The target was the protein component of ribonuclease P from an unclassified Ferrovum, part of the enzyme that trims precursor tRNAs. The site spanned a β-sheet and its flanking helices and loops, where hydrophobic patches lay among many arginines and lysines.

Target sequence: MANEKSFVGCDFNAVLARRCGKRGKLFRLFALPNGLDYGRFGQTVAKKICPKAVSRNYMKRVTRQLFRKHASDLMGLDVVLMHQTPFTSFTYNDVALEFEYLVKAIQSCRDLSSI

The starting design was a 71-residue minibinder that laid two helices against the sheet and paired a strand with its edge.

Starting sequence: EQTEEEQERGRRFLRRVLRRLLRIIRRQIRSGEASEEQIRENIEIAIELIKILRNPSDFEYAPLDEESLNQ

Each candidate was made from the best design so far, called the template. All structures and shifts in binding came from computation, and none was checked by experiment.

## Candidate 1: Arg20, Arg27 and Glu33

Together, R20E, R27N and E33Q were predicted to impair binding. In the binder's first helix, Arg20 had formed a salt bridge with target Asp78 and a hydrogen bond to the backbone of target Pro33. Glutamate lost both, a plausible cost of reversing the charge. Position 27 shifted from target Phe12 to Leu16, while Gln33 found no stable partner.

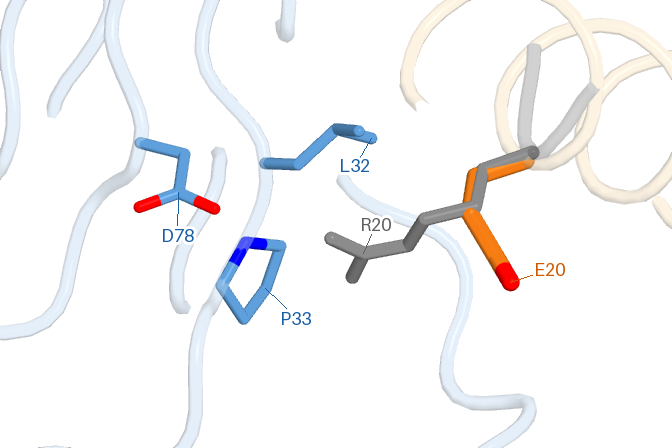
R20E beside target Leu32, Pro33 and Asp78, with the old side chain gray, the new one orange and target residues blue. The close-ups each come from a single predicted structure, whose polar contacts are dashed; the description keeps to bonds found in a majority of the models.

## Candidate 2: Asn42 and Ala62

N42L with A62L was expected to enhance affinity, and both entered the template. In the second helix, Leu42 rested against target Ala17, whereas asparagine had only grazed Phe30. The binder shifted, and strand position 62 moved its backbone pairing from target Gln43 to Phe41, with the leucine contacting Phe41 and Arg68. Either leucine may have helped by burying more nonpolar surface.

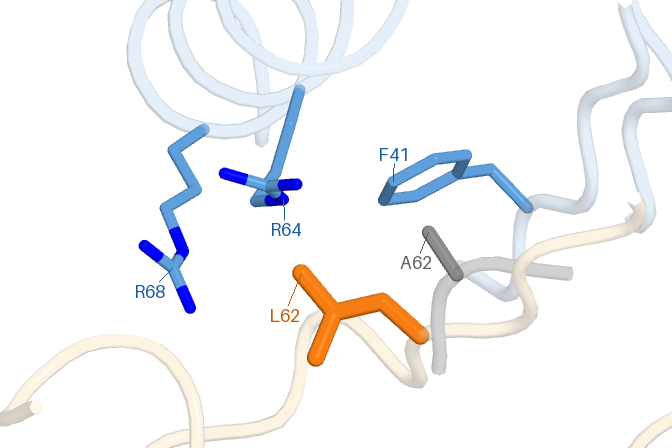
A62L near target Phe41, Arg64 and Arg68, with the old binder superposed on the new pose.

## Candidate 3: Glu1, Phe13 and Leu62

The candidate carrying E1Q, F13P and L62V was predicted to bind far more weakly. Phe13, in the first helix, had lain against target Arg40, Phe41, Asp78 and Val80. Proline kept none of this and also tends to disrupt helices, making it the likeliest cause. Val62 paired with target Gln43 as the pose moved, and position 1 remained unengaged.

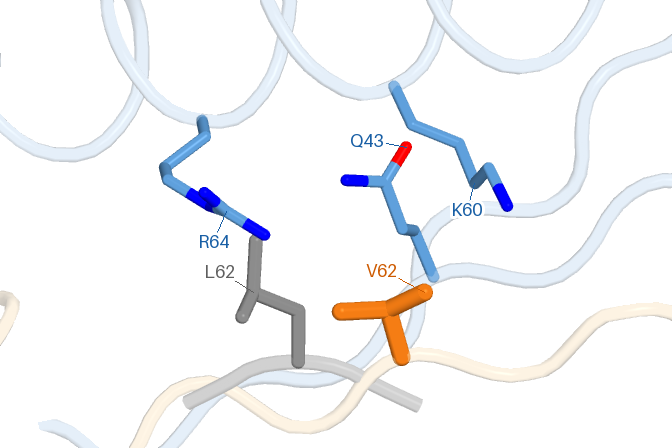
L62V near target Gln43, Lys60 and Arg64, with the binders superposed.

## Candidate 4: Phe13, Pro63 and Ser68

F13D, P63K and S68H were computed to be strongly unfavorable. Asp13 gained a salt bridge to target Arg40 but surrendered the ring's other contacts, suggesting that a charge pair could not replace broad packing. Lys63 touched target Tyr38 as proline had, and His68 lost only a glancing contact with target Arg68.

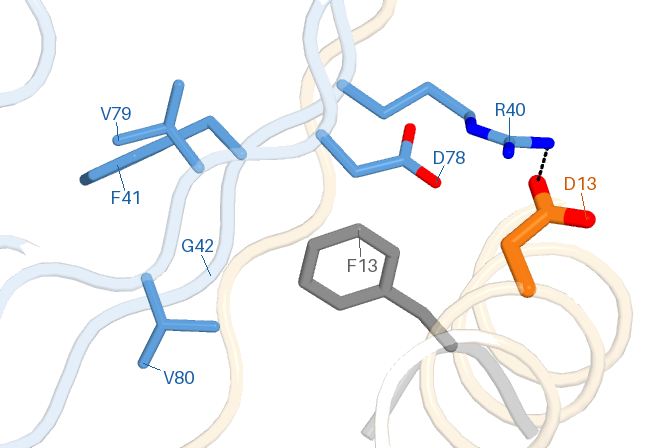
F13D among target Arg40, Phe41, Asp78 and Val80.

## Candidate 5: Val17 and Leu64

Combining V17F and L64Y was expected to reduce affinity. On the first helix, Phe17 reached beyond target Phe30 to Ala31, Leu32, Asp78 and Val80. On the strand, Tyr64 paired with target Phe41 instead of Gly39 and lost leucine's contacts with target Ala71 and Leu74. The altered pose also brought binder Arg20 near the like charge of target Arg40, so the added bulk may have disturbed the overall fit.

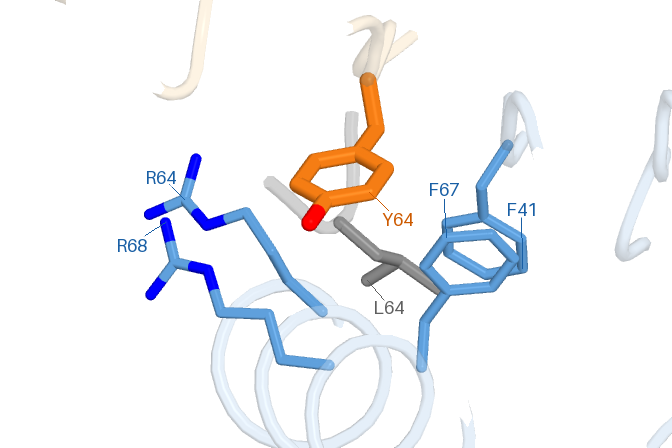
L64Y near target Phe41, Arg64, Phe67 and Arg68, with the binders superposed.

## Candidate 6: Pro63 and Glu66

P63F and E66P were predicted to improve binding and were carried forward. Strand position 63 left target Tyr38 to lie against Arg40, while loop position 66, previously free, took up Tyr38. Aromatic rings pack well against both arginine and proline, so either change could have contributed. In the shifted pose, binder Gln2 also hydrogen-bonded to target Lys60.

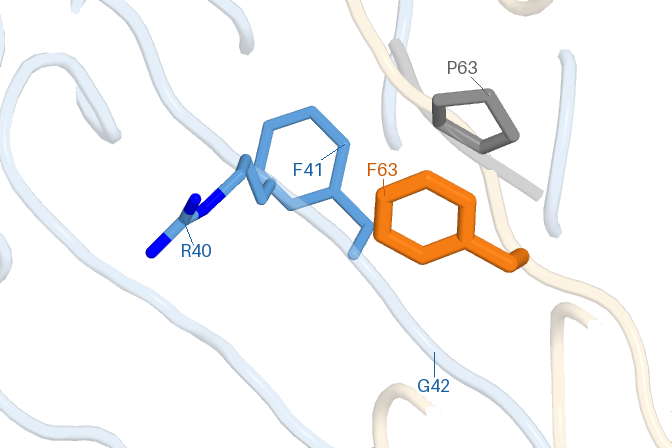
P63F beside target Arg40, Phe41 and Gly42, with the binders superposed.

## Candidate 7: Glu41 and Glu60

With E41D and E60D, predicted binding was essentially unchanged, and the template stayed. On the strand, Asp60 preserved glutamate's backbone pairing with target Val45 and its salt bridges to Arg56 and Lys60, so charge seemed to matter more than length. Helical position 41 lost only marginal contacts with target Arg18 and Gly21.

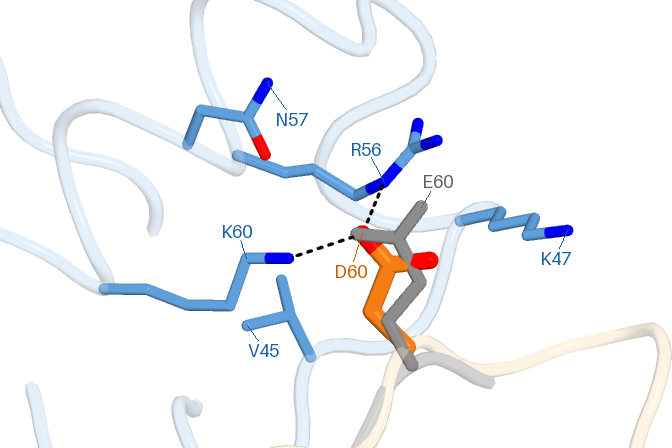
E60D with target Val45, Lys47, Arg56 and Lys60.

## Candidate 8: Glu60 and Ser68

E60H plus S68N was expected to reduce affinity sharply. His60 still paired with target Val45, but this largely neutral side chain made no salt bridges to Arg56 or Lys60. That probably mattered, although loop position 68 also lost its backbone hydrogen bond to target Arg64.

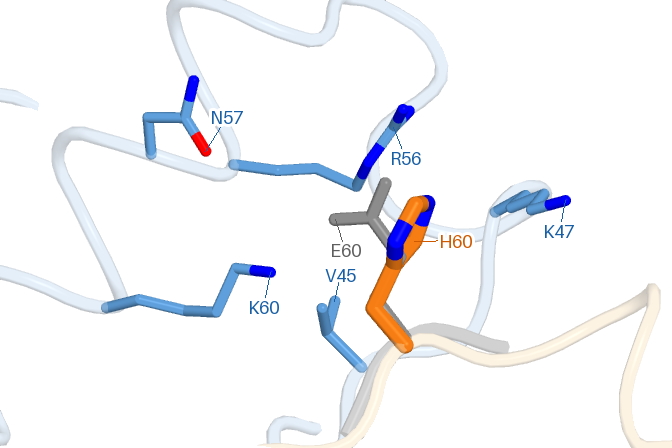
E60H with target Val45, Lys47, Arg56 and Lys60.

## Candidate 9: Phe59 and Leu69

F59I and L69D were predicted to impair binding severely. Strand position 59 moved from target Ala46 to Thr44, and the neighboring backbone bonds slipped in register. In the tail, Asp69 abandoned leucine's packing against target Phe41, Phe67 and Arg68. The strand's rearrangement may have been costly, but the two changes were not tested separately.

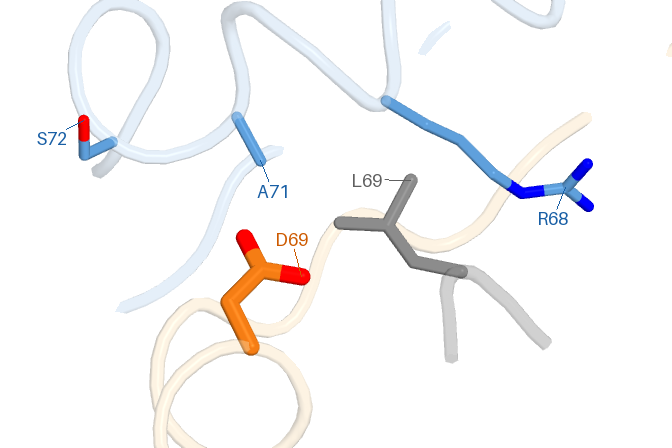
L69D near target Arg68, Ala71 and Ser72, with the binders superposed.

## Candidate 10: Phe13, Glu33 and Ala34

The combination of F13Q, E33W and A34K was computed to be highly unfavorable. Gln13 merely brushed target Arg40 and Asp78, where phenylalanine had covered these along with Phe41 and Gly42. In the loop between the helices, Trp33 gained contacts with target Phe12 and Asn13, while Lys34 stayed free. Losing the ring at position 13 again looked like the main cost.

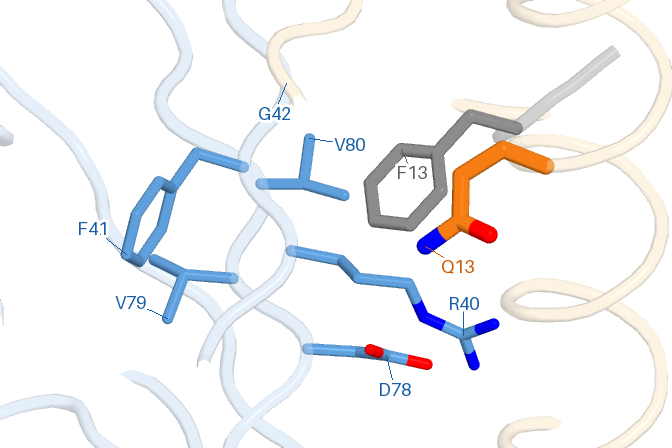
F13Q among target Arg40, Phe41, Gly42 and Asp78.

## Candidate 11: Gln38, Leu64 and Gln71

A design with Q38F, L64Y and Q71L was predicted to bind more tightly and became the template. Both glutamines had only skimmed the surface. Now Phe38, in the second helix, nestled against target Arg18, Cys20 and Leu112, and terminal Leu71 met target Arg68 and Ala71, plausibly burying more hydrophobic area. Tyr64 kept leucine's contacts and added a hydrogen bond to target Gln43. Since L64Y had also appeared in the unfavorable candidate 5, it was no general guarantee of improvement.

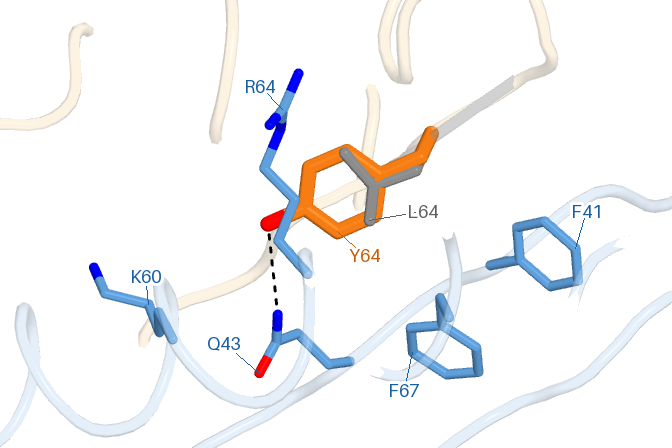
L64Y with target Phe41, Gln43 and Arg64.

## Candidate 12: Tyr64 and Leu71

Y64T and L71Q were computed to be roughly neutral and were not kept. Thr64 retained the backbone pairing with target Phe41 but lost the bond to Gln43, and binder Gln71 let go of the target. Both lost interactions appeared dispensable, pointing indirectly to Phe38 as the source of the preceding gain.

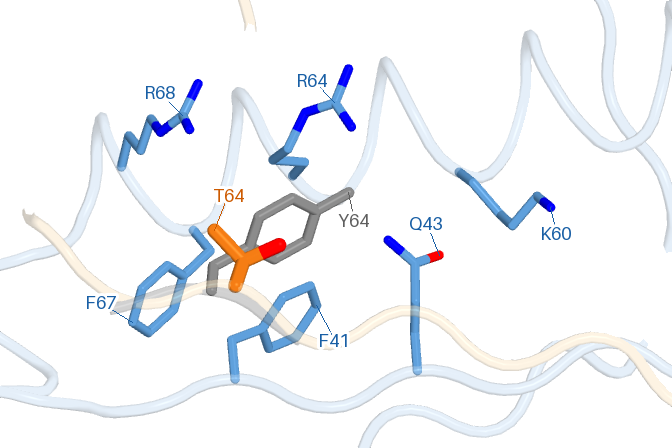
Y64T with target Phe41, Gln43, Arg64 and Arg68.

## Candidate 13: Phe13, Arg20 and Ile45

F13S, R20K and I45M were expected to reduce affinity greatly. Lys20 reproduced arginine's interactions, including the salt bridge to target Asp78, and Met45 in the second helix extended from target Phe30 to Arg28 and Met82. The small, polar Ser13 held no lasting contact, so suspicion fell once more on the missing phenylalanine.

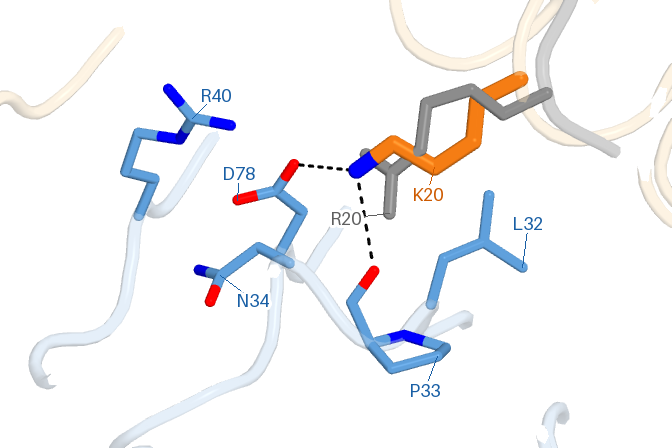
R20K beside target Leu32, Pro33, Arg40 and Asp78.

## Candidate 14: Leu21, Phe38 and Glu41

With L21V, F38L and E41R, the design was predicted to bind much more weakly. Binder Glu41 had formed a salt bridge with target Arg19, whereas arginine put a positive charge beside target Arg18. Leu38 left phenylalanine's patch for target Ala17, Val21 still touched target Phe30, and the pose shifted. Repulsion and lost aromatic packing could both have contributed.

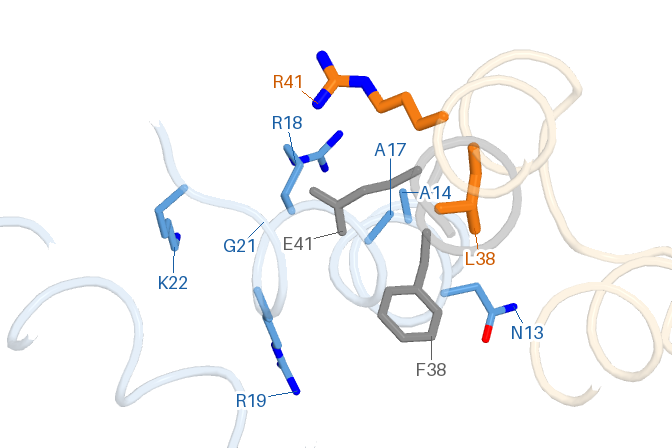
E41R and F38L near target Ala17, Arg18, Arg19 and Gly21.

## Candidate 15: Asp58, Glu60 and Tyr64

D58M, E60I and Y64F were computed to be unfavorable. Met58 traded backbone pairing with target Lys47 for packing along Thr44, Val45 and Ala46. Ile60 touched target Thr44 but lost the Val45 pairing and the salt bridges, while Phe64 left target Phe41 for Arg40. Hydrophobic contact apparently did not compensate for the polar bonds lost along the strand.

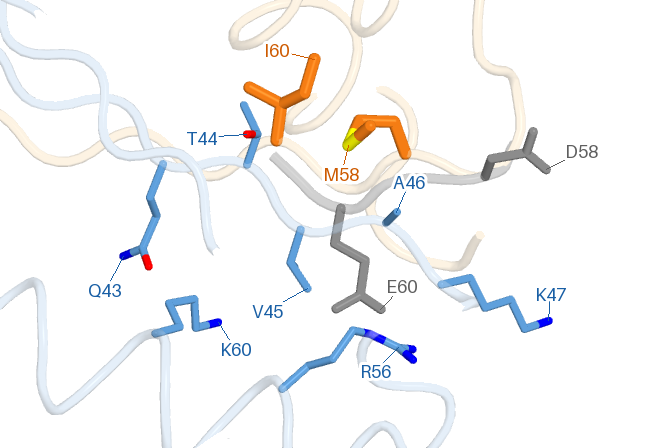
E60I and D58M with target Thr44, Val45, Lys47, Arg56 and Lys60.

## Candidate 16: Glu60, Leu69 and Leu71

E60D, L69E and L71Q were expected to leave affinity about the same, so the template stood. Asp60 again kept the salt bridges to target Arg56 and Lys60. Both tail positions lost their packing around target Arg68 at little apparent cost. This suggested that lost Leu69 contacts alone did not explain candidate 9.

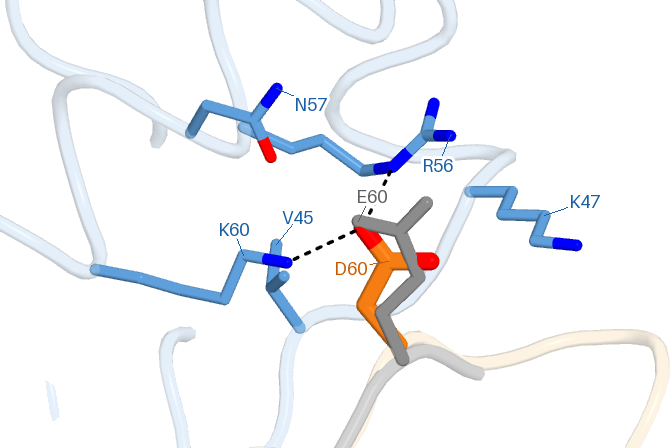
E60D beside target Val45, Arg56 and Lys60.

## The resulting design

Candidate 11 was the best overall, carrying Q38F, N42L, A62L, P63F, L64Y, E66P and Q71L. It was predicted to bind far more tightly than the starting design, and its interface was modelled with confidence.

Final sequence: EQTEEEQERGRRFLRRVLRRLLRIIRRQIRSGEASEEFIRELIEIAIELIKILRNPSDFEYLFYDPESLNL

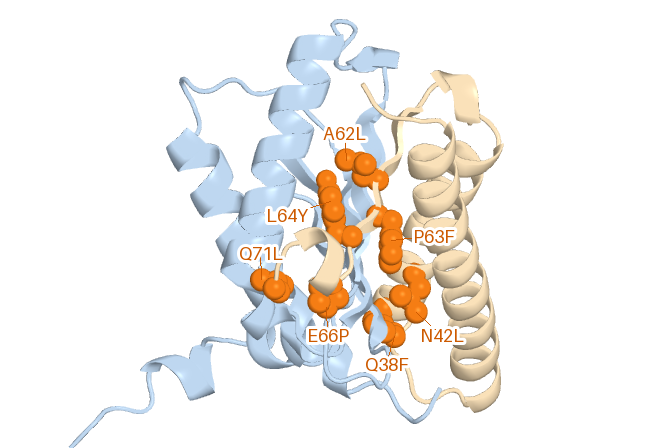
The final complex, with the target pale blue, the binder pale orange and side chains that differ from the start as orange spheres.

The predictions favored a binder strand paired along target Phe41, Gln43 and Val45, with glutamate or aspartate at position 60 to meet target Arg56 and Lys60. Phe59 seemed worth keeping, while position 64 tolerated threonine with its backbone pairing intact. Leu42 with Leu62, and Phe63 with Pro66, were favored as pairs. Hydrophobic residues at tail positions 69 and 71 appeared optional.

On the helices, the models favored phenylalanine at position 13, against target Arg40 and Phe41, and at position 38, against target Arg18, Cys20 and Leu112. Aliphatic residues at 17, 21 and 45 covered target Phe30, a basic residue at 20 met target Asp78, and acids at 41, 44 and 48 faced target arginines. Although every change came in company, the predictions argued against replacing Phe13, reversing the charge at 20 or 41, removing the acid at 60, or trading the strand's backbone bonds for hydrophobic contact.